The target is a biotin/lipoyl-containing protein from Pseudonocardia.

Target sequence: MAELVVPRLGVSVTTVTIVEWLAEDGASVLAGDPVLTVATDKTEVEIEAVADGVLRHGAEPESDHPVGAVIGAID

Starting minibinder sequence: NNRRNTPAAIAARVRRLRGRFRRLLEKSAPELPPELVERFRAAVGERSTEQELRQLSVELLPARKRGRALRAAAQ

In silico complex, binder last:
Amino acid sequence: MAELVVPRLGVSVTTVTIVEWLAEDGASVLAGDPVLTVATDKTEVEIEAVADGVLRHGAEPESDHPVGAVIGAID
Amino acid sequence: NNRRNTPAAIAARVRRLRGRFRRLLEKSAPELPPELVERFRAAVGERSTEQELRQLSVELLPARKRGRALRAAAQ
């Protein structure tokens, strides 16, 4: 099991908003697959799967999360 | 990644992002000034690039957050 966390995106970026999941909850994913789009006040960033496995959603679209928050997992 | 940057993959991603933006805009429209909604509608088009569509999504984000807050307060 690997956790998906909000990455550091810049010195001044403290939170992101979940825009959309790019893979379904429970889908099989490969490391490097884009799985989630998040947004700052400046840009969108696609978060990639950190491992092969089964994706678990841990956050809803339009919710806000700080850098380092766990927003999903790959089992 | 070559498979993500084929002409077909780029076209599919642009279509997905355009559809996503239009959906988010219409969801937010009741909480926005009508002239701002029309400006967003005019800005998104068949020739929009991926970067332009992602930037439009970021520009819409403050309005989406306000609409979310208003809906939550009404509950």
């Amino acid at each position: 099991m690997a956790e998906l966390v909000v990455p550091r995106l810049g010195v001044s970026v403290t939170t992101v908003t979940i825009v959309e999941w790019l893979a379904e909850d429970g889908a099989s994913v490969l490391a490097g697959d884009p799985v989630l789009t998040v947004a700052t006040d400046k840009t969108e960033v696609e978060i990639e799967a950190v491992a092969d496995g089964v994706l678990r959603h841990g956050a809803e679209p339009e919710s806000d999360h700080p850098v380092g928050a766990v927003i999903g997992a790959i089992d | 990644n070559n498979r993500r940057n084929t002409p077909a993959a780029i076209a599919a991603r642009v279509r997905r992002l355009r559809g996503r933006f239009r959906r988010l805009l219409e969801k937010s429209a009741p909480e926005l000034p009508p002239e701002l909604v029309e400006r967003f509608r005019a800005a998104v088009g068949e020739r929009s690039t991926e970067q332009e569509l992602r930037q439009l999504s970021v520009e819409l984000l403050p309005a989406r957050k306000r609409g979310r807050a208003l809906r939550a307060a009404a509950q």

Every structure and binding outcome described here is a computational prediction, not a measurement.

The first mutant is V58R, in helix 3 of the binder, where Val58 rests against the target's loop residues Asp41, Lys42 and Thr43. It ranks worse than the starting design. No reliable bound pose emerges, but a long, positive side chain may fit poorly beside the target's Lys42.

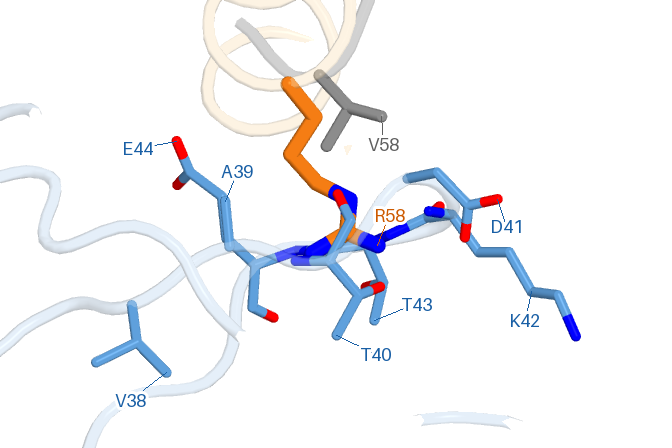
V58R overlaid on the earlier pose near target Asp41, Lys42 and Thr43, with the old side chain gray, the new one orange and target residues blue. In every panel, a dashed line is a polar contact in that particular model; the text follows the consensus of the predictions, so the two can differ.

R16F+R20K changes helix 1, where Arg16 forms salt bridges with the target's Glu20 and Glu46, and Arg20 with Glu20 and Glu44. Predicted binding is greatly reduced, and the binder's placement becomes uncertain. Phenylalanine cannot pair with a carboxylate and lysine may span these glutamates less well than arginine, so either substitution could be responsible.

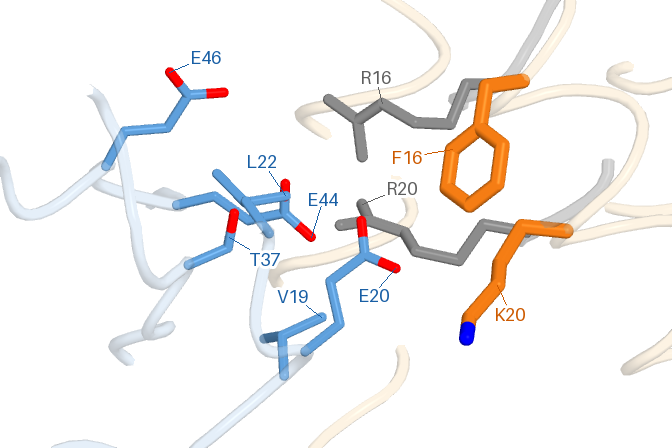
R16F+R20K superimposed on the earlier pose, with target Glu20, Glu44 and Glu46.

In helix 3, R54Y+R71Y replaces Arg54, which pairs with the target's Glu44 and Glu46, and Arg71, which only grazes its Glu62. This mutant ranks far worse and has no dependable pose. Losing the Arg54 salt bridges seems the likelier cause, though the pair does not isolate it.

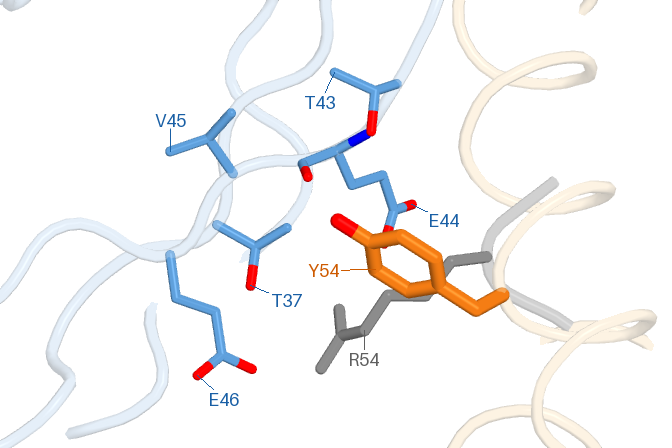
R54Y overlaid on the earlier pose, beside target Glu44 and Glu46.

R4M+Q55E alters the edge of the interface: the binder's loop residue Arg4 brushes the target's Gly32, Pro34 and Glu48, while Gln55 in helix 3 just reaches the target's Lys42. The pair is predicted to be harmful, leaving no clear binding mode. Such faint contacts explain little, although both substitutions make the binder less positive against an acidic surface.

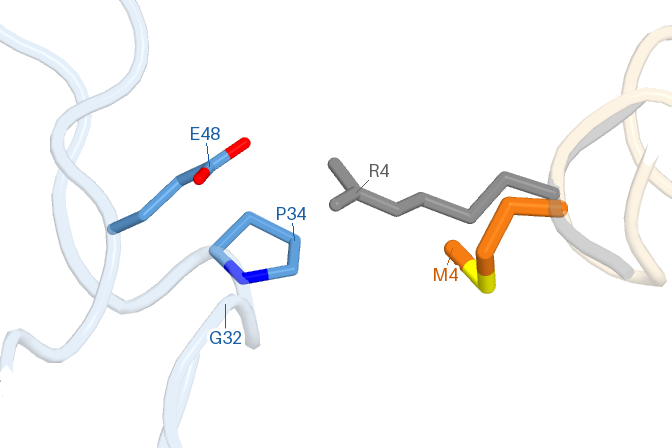
R4M placed on the earlier pose, near target Gly32, Pro34 and Glu48.

R20M+R54Y replaces the arginines that converge on the target's Glu44 from helices 1 and 3, and that also reach Glu20 and Glu46, respectively. It is predicted to diminish binding sharply. The new contacts cannot be assigned, but neutral side chains would presumably leave these glutamates short of charged partners.

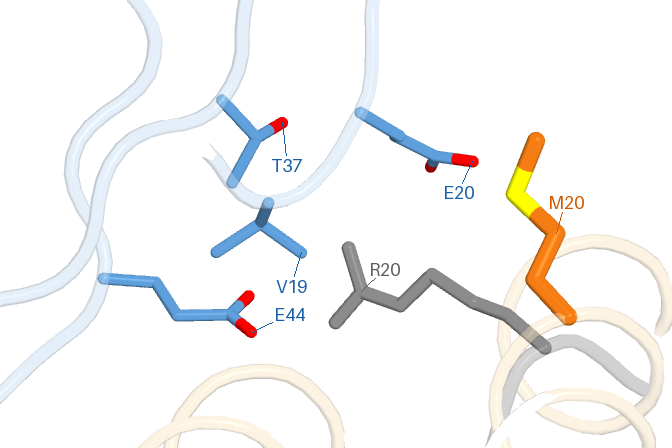
R20M superimposed on the earlier pose, with target Val19, Glu20, Thr37 and Glu44.

R54K exchanges one positive side chain for another opposite the target's Glu44 and Glu46. It ranks far worse, with no trustworthy pose. Charge alone therefore seems insufficient here: arginine's broad, flat guanidinium group offers reach and hydrogen-bonding geometry that lysine's amine lacks.

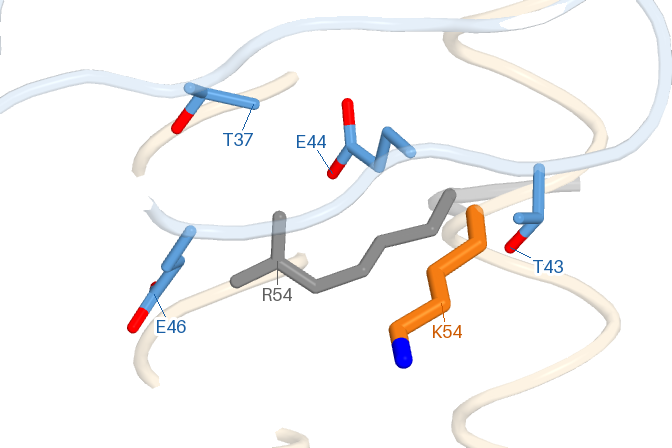
R54K with target Thr37, Thr43, Glu44 and Glu46.

R4L changes only the loop arginine that skims the target's Gly32, Pro34 and Glu48. The substitution is predicted to be highly damaging, and the complex is no longer well defined. The old contacts do not account for so large an effect; longer-range electrostatic attraction is one possibility.

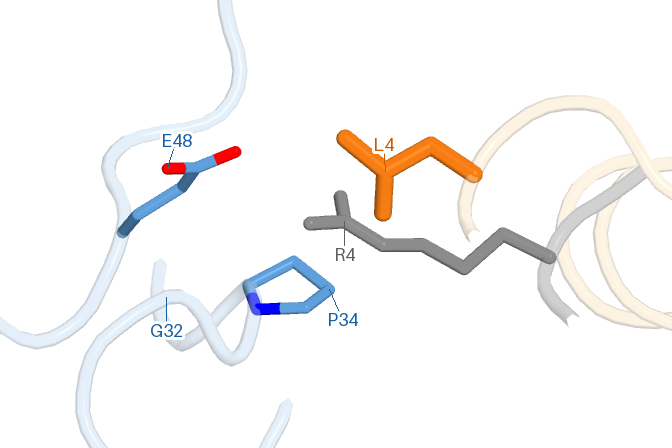
R4L beside target Gly32, Pro34 and Glu48.

A43Q lies in helix 2, where Ala43 has no consistent contact with the target. Predicted binding is essentially unchanged, so the starting sequence remains the best design so far. The glutamine makes no lasting contact either, which probably explains the tolerance. Elsewhere, the binder's Arg16 loses its salt bridge to the target's Glu46, suggesting that this pairing is dispensable.

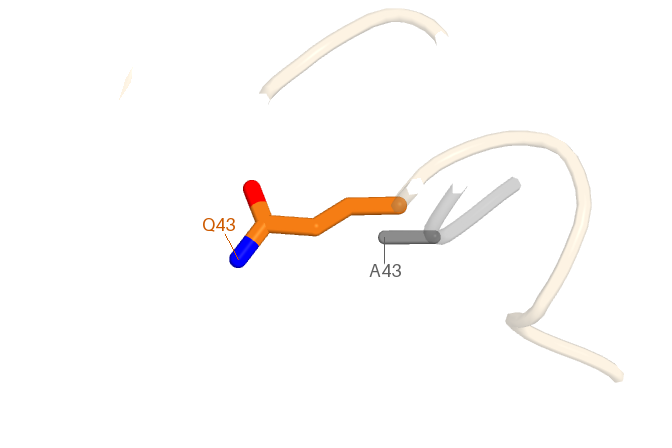
A43Q, with no target residue near enough to draw.

K65L replaces a helix 3 lysine that lies against the target's Thr17, hydrogen-bonds to it and forms a salt bridge with the target's Asp64. Predicted binding is strongly reduced. The mutant cannot be placed reliably, plausibly because leucine supplies neither polar interaction.

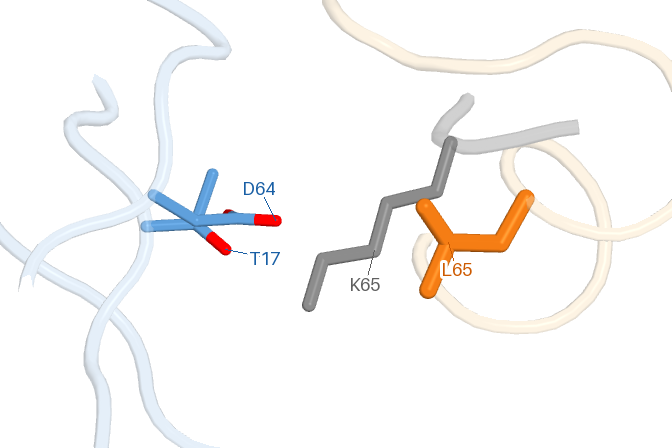
K65L overlaid on the earlier pose, with target Thr17 and Asp64.

One position earlier in the binder, R64W swaps out an arginine that leans on the target's Glu62 and pairs with its charge. This mutant ranks worse and yields no convincing pose. A bulky, neutral indole is probably a poor replacement for that salt bridge.

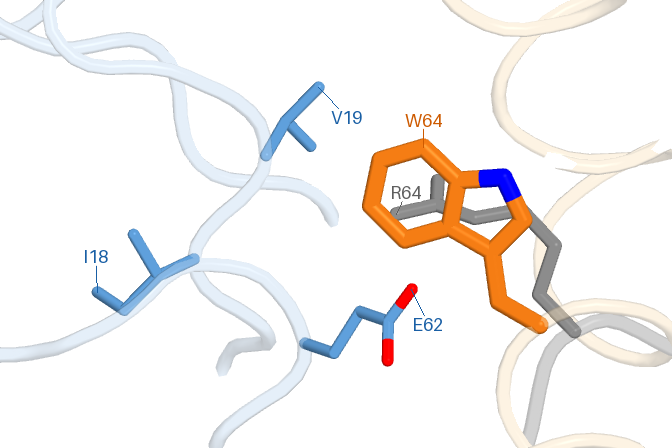
R64W near target Ile18, Val19 and Glu62.

R16H+L61R involves both contacting helices: Arg16 pairs with the target's Glu20 and Glu46, and Leu61 sits against its Thr17. Predicted binding is improved, and this becomes the best design so far. His16 rests on Glu20 and hydrogen-bonds to it, while Arg61 lies over the target's Val19 and forms salt bridges with Glu44 and Glu62. The binder's Ser57 loses its hydrogen bond to Glu44, and its Lys65 no longer packs against Thr17. The new charge pairs may outweigh those losses, but neither substitution can be credited alone.

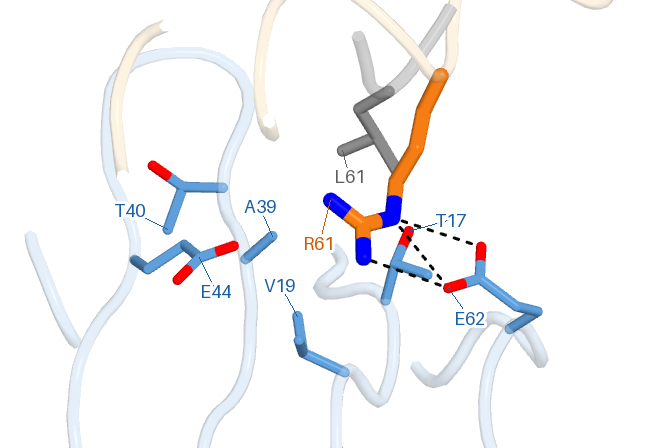
L61R among target Thr17, Val19, Glu44 and Glu62.

On that background, T6S trims a binder loop residue with no persistent target contact. It is predicted to be helpful and is carried forward. Ser6 does not engage the target either, so its contacts do not explain the gain.

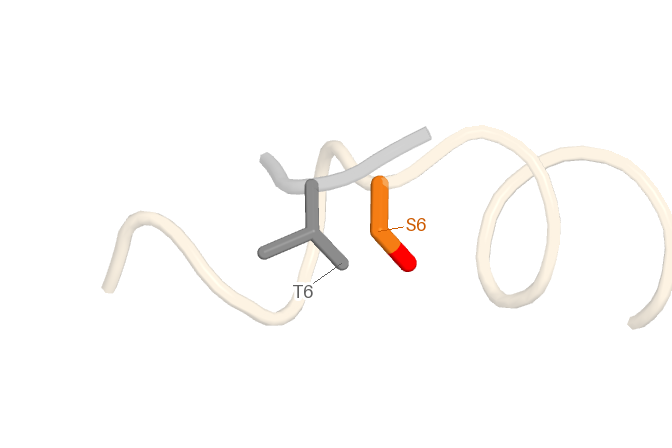
T6S, with no target residue within drawing range.

V58I+R61L modifies helix 3. In the best design so far, Val58 touches the target's Lys42 and Thr43, and Arg61 is now modelled against Thr17 with a salt bridge to Glu62. The mutant ranks far worse. Ile58 contacts the target's Asp41, Lys42 and Thr43, and Leu61 covers Thr17 and Val19. The binder's His16 gains contact with the target's Leu22, and its Arg64 with Glu62 and the Val19 backbone, while its Leu24 leaves Glu62. The added contacts apparently cannot replace the Arg61 salt bridge, although isoleucine may also carry a cost.

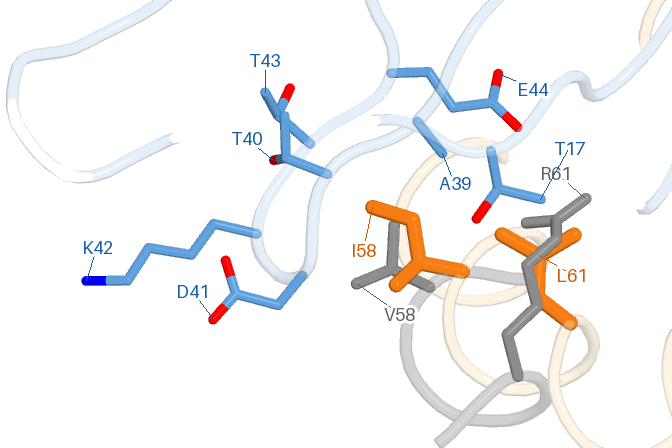
V58I+R61L with target Thr17, Asp41, Lys42 and Thr43.

R61N changes only the arginine at the target's Thr17 and Glu62. It is predicted to be very harmful. Asn61 makes just glancing contact with the target's Thr17, Ala39 and Thr40. The binder's Lys27 and Arg68 now engage Glu62, but its Leu24 loses that residue, and its Arg4 loses a salt bridge to Glu46 present in the best design so far. Like leucine, asparagine probably lacks the length and charge that suit this position.

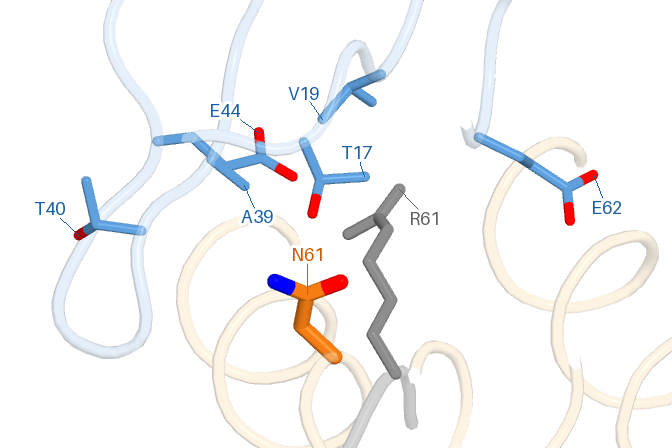
R61N near target Thr17, Ala39, Thr40 and Glu62.

K65E reverses the charge of the helix 3 lysine paired with the target's Asp64. Predicted binding is greatly reduced, with no well-defined complex. Repulsion between carboxylates is likely, and the earlier K65L result suggests that simply losing the lysine is already costly.

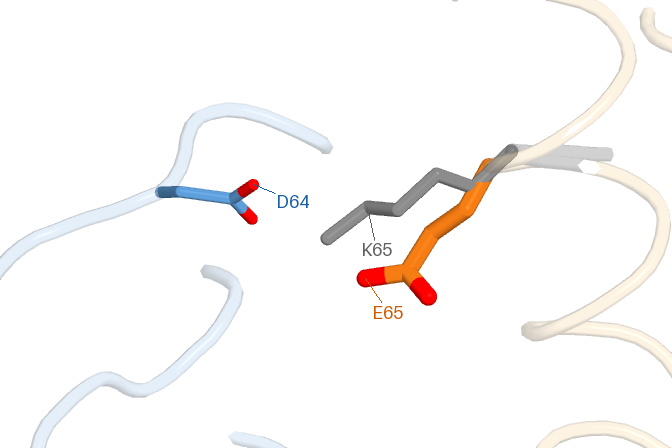
K65E placed on the earlier pose, opposite target Asp64.

P62V replaces a proline within the binder's helix 3 that has no stable target contact. It is predicted to boost binding and is kept. Val62 settles against the target's Asp41, the binder's Lys65 gains a salt bridge to that same aspartate, and Arg61 regains contact with the target's Val19. Besides adding a contact, valine restores a backbone NH, which may let the helix position its neighbours better.

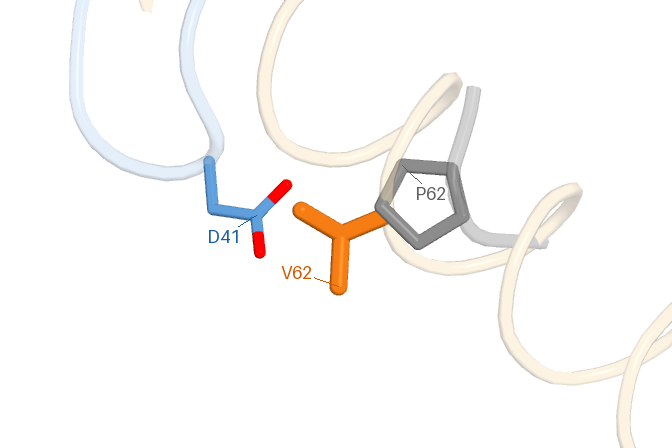
P62V beside target Asp41.

The best design overall is T6S+R16H+L61R+P62V, which ranks far better than the start and has a confidently predicted interface.

Final sequence: NNRRNSPAAIAARVRHLRGRFRRLLEKSAPELPPELVERFRAAVGERSTEQELRQLSVELRVARKRGRALRAAAQ

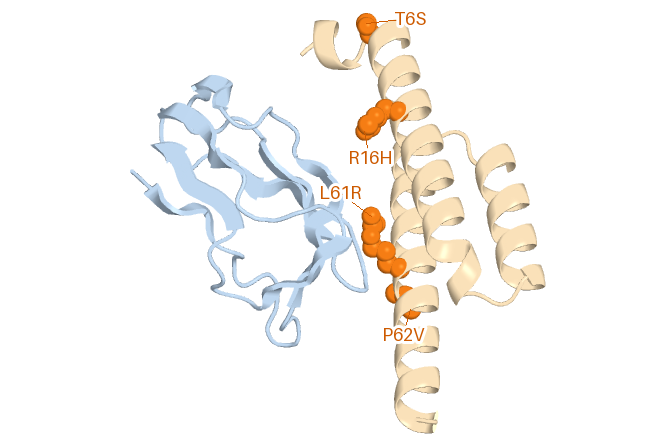
The final complex, with the target pale blue, the binder pale orange and side chains that differ from the start as orange spheres.

Against this target, the predictions favor a binder that presents positive side chains from helices 1 and 3 to the strand residues Glu20, Glu44 and Glu62 and the loop residue Asp41. The clearest preferences are for binder Arg54 against target Glu44, where even lysine ranks far worse, and binder Arg61, which crosses target Thr17 and Val19 and pairs with Glu44 and Glu62. Binder Arg64 is favored opposite Glu62, and Lys65 opposite an aspartate, Asp41 in the final model. Binder Arg20, linking Glu20 and Glu44, also looks worth keeping, though it is never changed alone.

Around these charges, the favored design has His16 hydrogen-bonding to target Glu20, Leu24 against target Glu62, and compact valines at binder positions 58 and 62 against the target loop containing Asp41. The predictions also favor Arg4 and Ser6 in the binder's loop, for less clear reasons. They argue against neutral or acidic replacements for the salt-bridging residues of helix 3, arginine at binder position 58, and retaining proline at binder position 62.